# Reviewing nanobody variants against an ssDNA binding protein

The target is a single-stranded DNA (ssDNA) binding protein, or possibly one domain of it. The site combines helical surfaces with neighbouring loops, and the binder is a 119-residue nanobody.

Target sequence: MSIEKRYRLGKSEVAGLGKLYLHGGQALKRDELDLTNPEYAVFAKLAWFGLAQRETEQRWSITDLGIAFVEGRARVQSTAVTVDREFSHLEGELVRAGDVNQEFYFEVAA

Starting nanobody: QWQLVESGGGLVQAGGSLRLSCTASGFTFSIRSMGWYRQTAGNEREWVAFISTNGVTSYADSVKGRFTISRDNAKNTVYLQMNSLKPEDTAVYYCATIDLEGEVINRYWGQGTPVTVSS

Numbering runs sequentially along each chain and follows no antibody scheme. All structures and outcomes here are computed rather than measured.

In the starting model, the binder's CDR2 and framework Trp47 cover the target from Tyr21 to Gln26. CDR1 meets target Tyr21, Glu71 and Arg73, while CDR3 lies along target Asp64, Leu65, Ile67, Arg73 and Ala74. Each variant is made from, and compared with, the incumbent, the best design so far.

## L100W

Judged against the incumbent, L100W is predicted to diminish binding. Leu100 in CDR3 rests against target Ala74, whereas the tryptophan variant cannot be placed reliably. The indole may be too bulky for this spot. Leu100 stays.

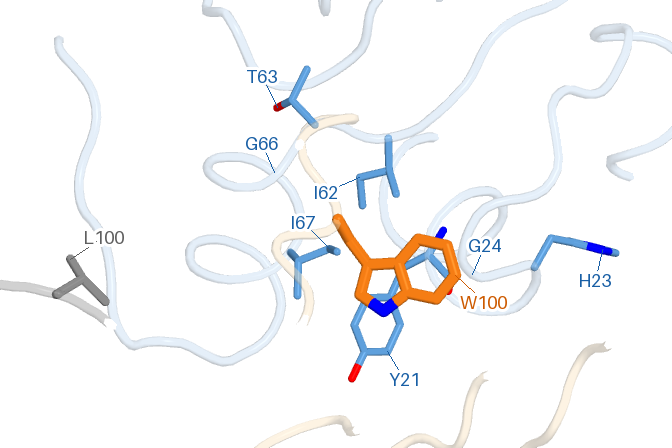
L100W laid onto the earlier pose near target Tyr21, Thr63 and Ile67, with the old side chain gray, the new one orange and target residues blue. Only one of the repeated predictions is pictured each time, with dashes for its possible hydrogen bonds; the description keeps to bonds found in a majority of the models.

## T53I

T53I, within CDR2, strongly favors binding in the model. Thr53 touches target Glu71. Isoleucine keeps that contact, reaches target Phe106, and makes backbone hydrogen bonds with target Tyr21 and Ala109. Elsewhere, the backbone of binder Ile31 gains a hydrogen bond to target Arg73, and binder framework Asn73 gains one to the backbone of target Ala109.

A somewhat larger, nonpolar side chain plausibly suits the aromatic neighbour and helps settle the target's C-terminal segment against the binder. T53I is carried forward.

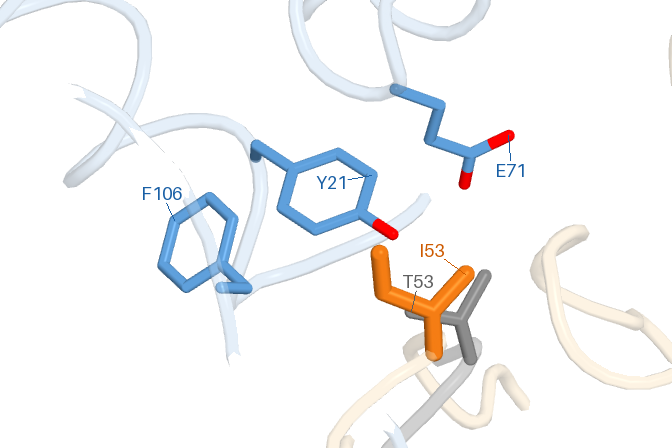
T53I with target Tyr21, Glu71 and Phe106.

## R32N/I105L

In silico, this variant's affinity falls far below the incumbent's. Arg32 in CDR1 lies against target Arg73 despite their like charges, while asparagine only grazes target Glu71 and Arg73. In CDR3, Leu105 meets target Asp64 and Leu65 just as isoleucine does. The contacts point to lost packing at position 32, although this pair cannot separate the causes. Neither mutation is kept.

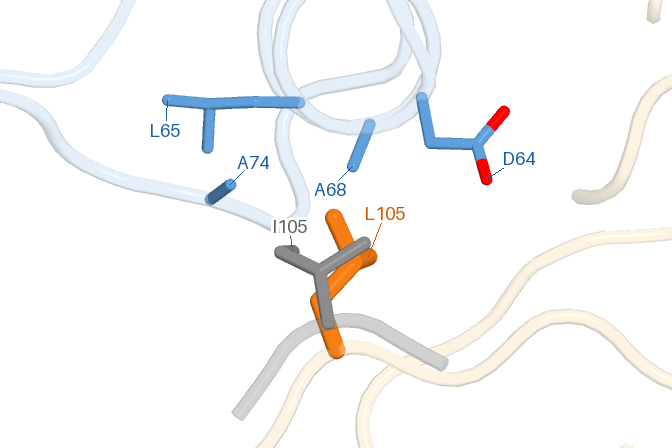
I105L with target Asp64, Leu65, Ala68 and Ala74.

## D99Y

D99Y appears highly detrimental to predicted binding. Asp99 in CDR3 forms a salt bridge with target Arg73, and with tyrosine no dependable binding mode emerges. Exchanging a compact, complementary charge for a large neutral ring is a likely cause. Asp99 stays.

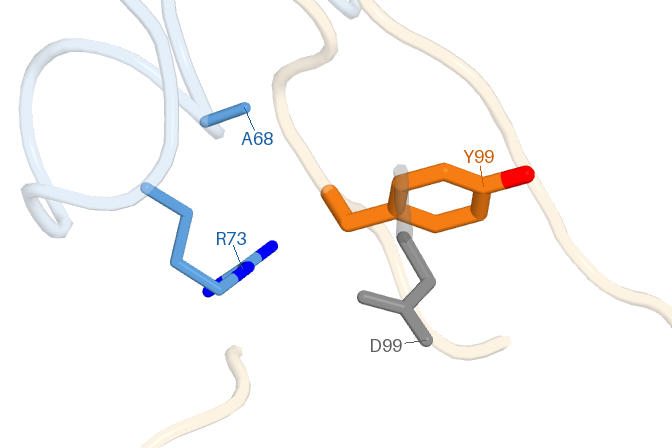
D99Y laid onto the earlier pose, with target Ala68 and Arg73.

## S58Y

S58Y is expected to make a far poorer binder than the incumbent. Ser58 in CDR2 sits against target His23 and hydrogen-bonds to its backbone. The variant's placement is uncertain, perhaps because tyrosine holds its hydroxyl too far out for so close an approach. Ser58 is retained.

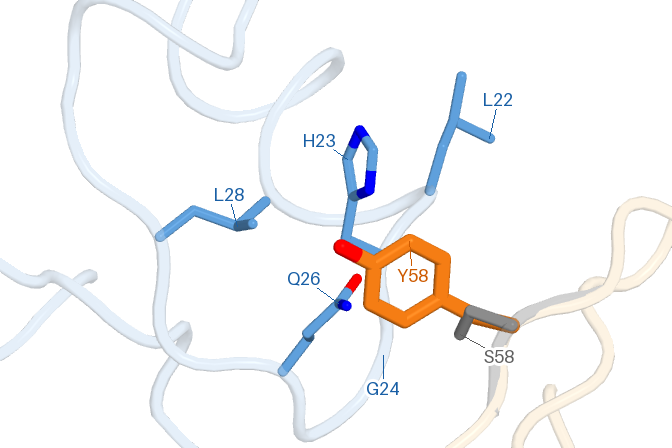
S58Y laid onto the earlier pose, with target Leu22, His23, Gly24 and Gln26.

## T57W/R107N

The affinity prediction for T57W/R107N is a steep decline from the incumbent. Thr57 in CDR2 only brushes target Leu22, while Arg107 in CDR3 forms a salt bridge with target Asp64. The double mutant yields no trustworthy complex. The lost charge pair, the added bulk or both could be responsible, and both mutations are dropped.

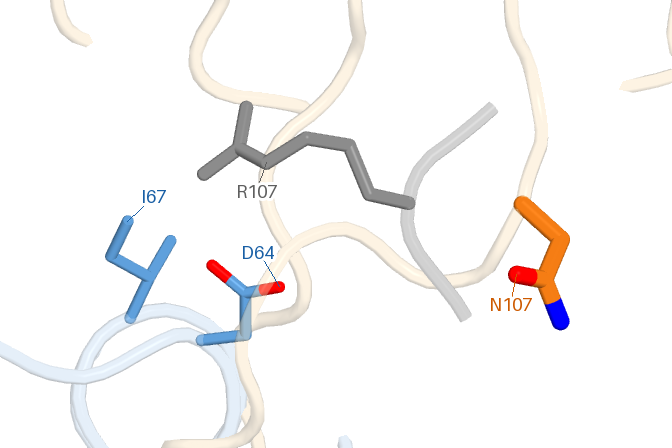
R107N laid onto the earlier pose, with target Asp64 and Ile67.

## S30W

Set against the incumbent, S30W confers greatly diminished binding in the model. Ser30 in CDR1 scarcely reaches target Val108, and the tryptophan variant has no well-defined position on the target. Losing so faint a contact does not explain the result, though the loop may not accommodate a large ring. Ser30 stays.

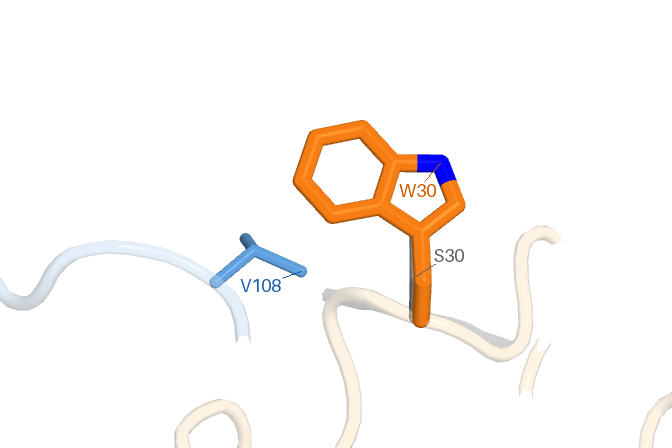
S30W laid onto the earlier pose, with target Val108.

## N54R/V56G

N54R/V56G, within CDR2, strongly disfavors predicted binding. Binder Asn54 leans on target Phe106 and binder Val56 on target Leu22, but the variant cannot be positioned with confidence. Arginine adds length and charge, while glycine removes a nonpolar side chain and may loosen the loop. Either could matter, and neither is kept.

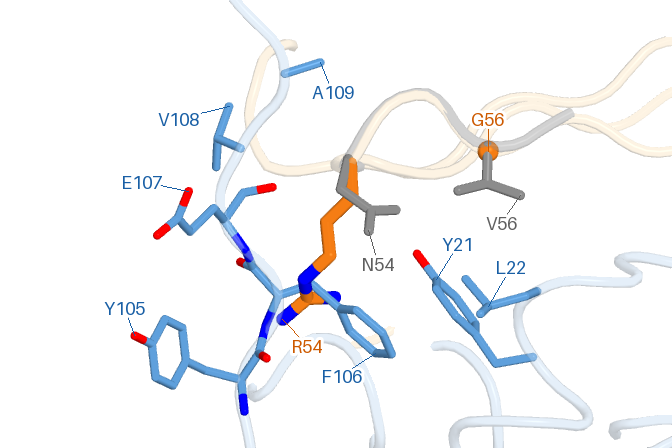
N54R/V56G laid onto the earlier pose, with target Tyr21, Leu22 and Phe106.

## I31L

The I31L variant's computed affinity drops sharply relative to the incumbent. With either residue, this CDR1 position hydrogen-bonds through its backbone to target Arg73, so the contacts do not account for the loss. The incumbent is unchanged.

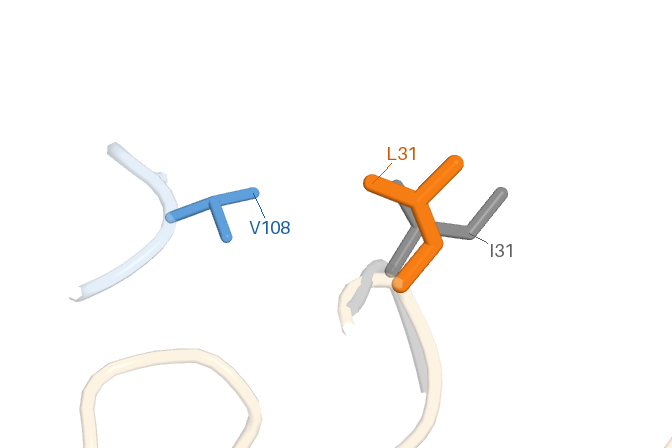
I31L with target Val108.

## I31S/N54R

I31S/N54R appears very damaging to modelled binding. In the incumbent, the Ile31 backbone bonds to target Arg73 and Asn54 contacts target Phe106. The variant gives no reliable arrangement to compare. Serine could in principle keep a backbone bond, but its effect cannot be separated from the arginine's. Both are set aside.

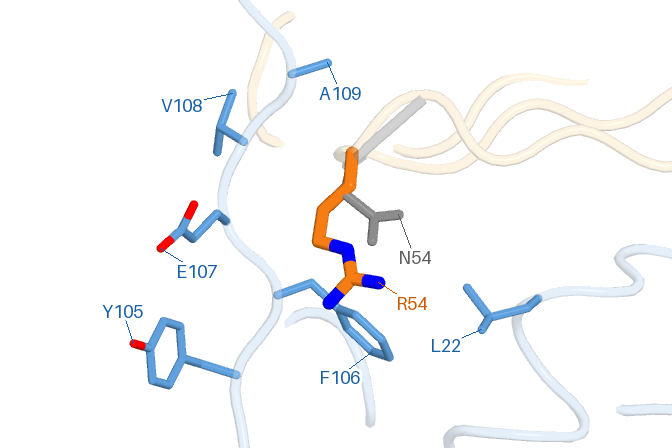
N54R from I31S/N54R laid onto the earlier pose, with target Leu22 and Tyr105 through Ala109.

## N54R

N54R alone is predicted to give a much poorer binder than the incumbent. Asn54 ordinarily meets target Phe106, and with arginine the complex is again poorly defined. A long, charged side chain probably fits badly there. This mutation could suffice to explain both pairs containing it, though that does not show V56G or I31S to be harmless. Asn54 stays.

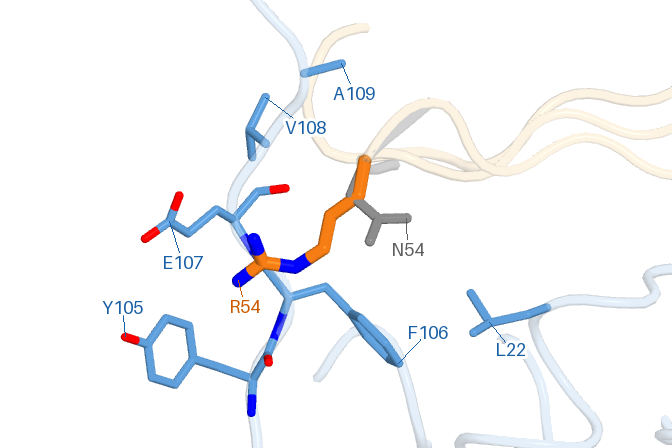
N54R laid onto the earlier pose, with target Leu22 and Tyr105 through Ala109.

## I105V

For I105V, predicted affinity improves over the incumbent. Valine retains the CDR3 contacts with target Asp64 and Leu65, and binder Trp47 gains a contact with target Gly24. Valine is branched like isoleucine but one carbon smaller, which may let the nanobody seat more closely. I105V joins T53I in the incumbent.

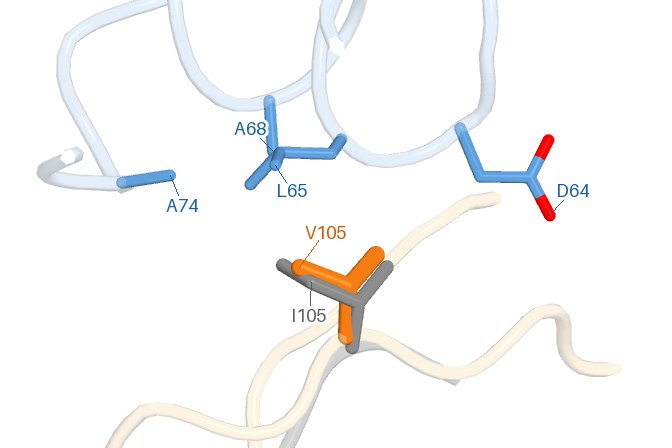
I105V with target Asp64, Leu65, Ala68 and Ala74.

## R107T

Compared with the incumbent, R107T is expected to weaken binding severely. Threonine has neither the charge nor the reach to replace the salt bridge from binder Arg107 to target Asp64, and the variant finds no convincing fit. Together with T57W/R107N, this suggests that the charge pair anchors CDR3. Arg107 is retained.

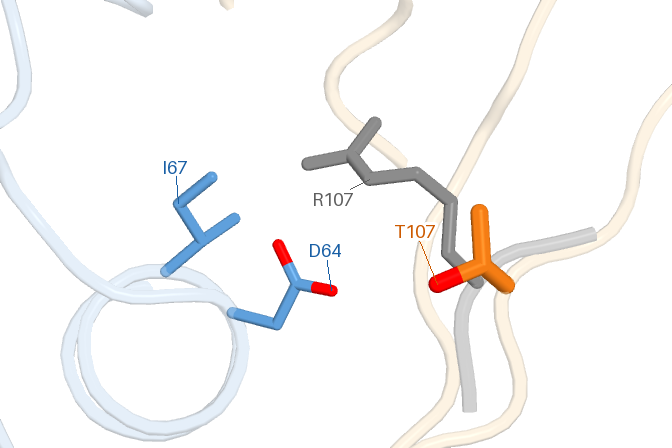
R107T laid onto the earlier pose, with target Asp64 and Ile67.

## R32N

R32N, within CDR1, heavily disfavors computed binding. Packing against target Arg73 dwindles to a marginal touch. Binder Ile98 and Val105 pick up target Ala68, but binder Ile53 loses its hydrogen bonds with target Tyr21 and Ala109, and binder Asn73 also lets go of Ala109.

Relieving charge repulsion apparently does not repay the lost packing. R32N may likewise explain the R32N/I105L result, and it is not kept.

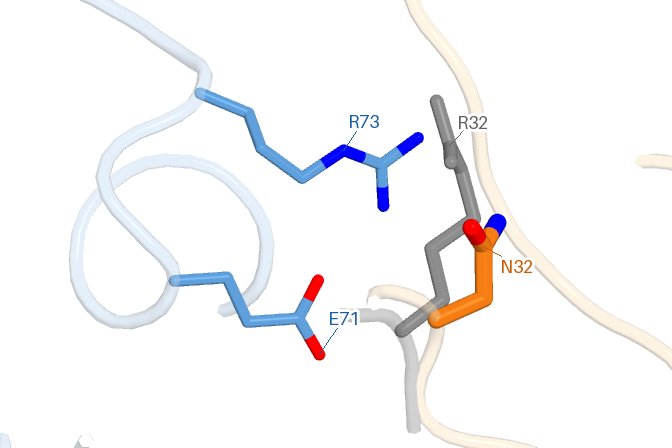
R32N with target Glu71 and Arg73.

## I53F

In silico, the I53F variant's affinity declines steeply. Phenylalanine still meets target Phe106, but gives up isoleucine's contact with target Glu71 and its hydrogen bonds with target Tyr21 and Ala109. Binder Trp47, Asn54 and Asn73 also lose target Gly24, Phe106 and Ala109, respectively. The ring seems too large to let CDR2 lie close. Ile53 stays.

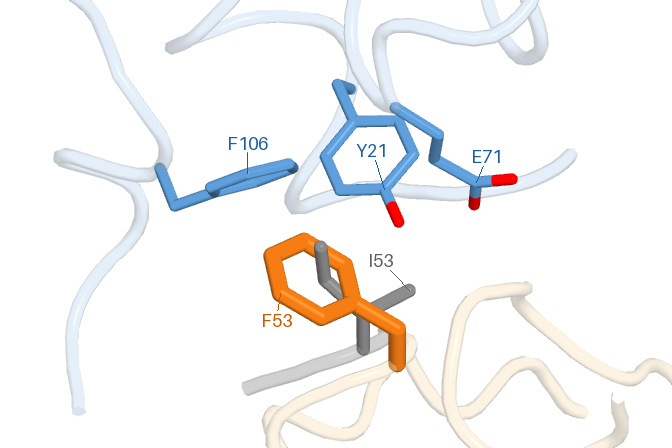
I53F with target Tyr21, Glu71 and Phe106.

## I31Y/R32H

I31Y/R32H appears beneficial to predicted binding. In CDR1, position 31 trades its backbone hydrogen bond to target Arg73 for tyrosine packing against target Val108. Binder His32 remains against target Arg73 and, being mostly neutral, probably avoids arginine's repulsion while offering more surface than asparagine. Neither mutation is tested alone, so the gain belongs to the pair, and both are carried forward.

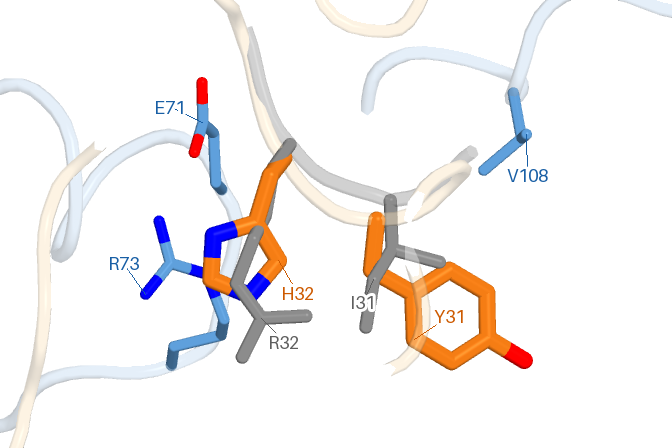
I31Y/R32H with target Glu71, Arg73 and Val108.

## I31Y/R32H/T53I/I105V

The best design overall combines these four mutations. It ranks far above the start in predicted binding, and its interface is modelled with confidence.

Final nanobody: QWQLVESGGGLVQAGGSLRLSCTASGFTFSYHSMGWYRQTAGNEREWVAFISINGVTSYADSVKGRFTISRDNAKNTVYLQMNSLKPEDTAVYYCATIDLEGEVVNRYWGQGTPVTVSS

Its model also shows a salt bridge from binder Glu103 to target Arg75, and a backbone hydrogen bond from binder Tyr59 to target Gln26.

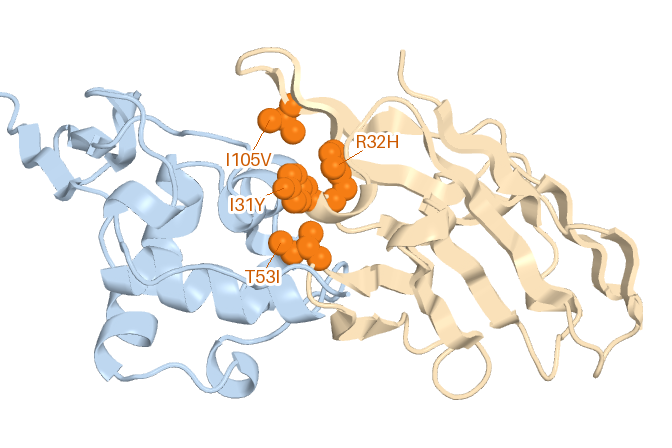
The whole final complex, with the target pale blue, the binder pale orange and the I31Y/R32H/T53I/I105V side chains as orange spheres.

## What this target wants from a binder

In CDR2, the predictions favor a medium-sized aliphatic residue at 53, where isoleucine spans target Glu71 and Phe106 and outperforms both threonine and phenylalanine. Compact polar residues suit 54 and 58. Binder Trp47, Phe50, Ser52 and Val56 cover the target's Tyr21 to Gln26 stretch, and binder Ser33 hydrogen-bonds to target Glu71, though none of these is varied alone.

In CDR1, the favored combination is Tyr31 with His32, placing rings against target Val108 and Arg73. In CDR3, the models prefer valine at 105, leucine at 100 and a positive Arg107 facing target Asp64. They also prefer aspartate to tyrosine at 99, although its earlier salt bridge is not among the final contacts.

The predictions argue against large aromatics at binder positions 30, 53, 58, 99 and 100, and against leucine at 31, asparagine at 32, arginine at 54 or a short neutral residue at 107.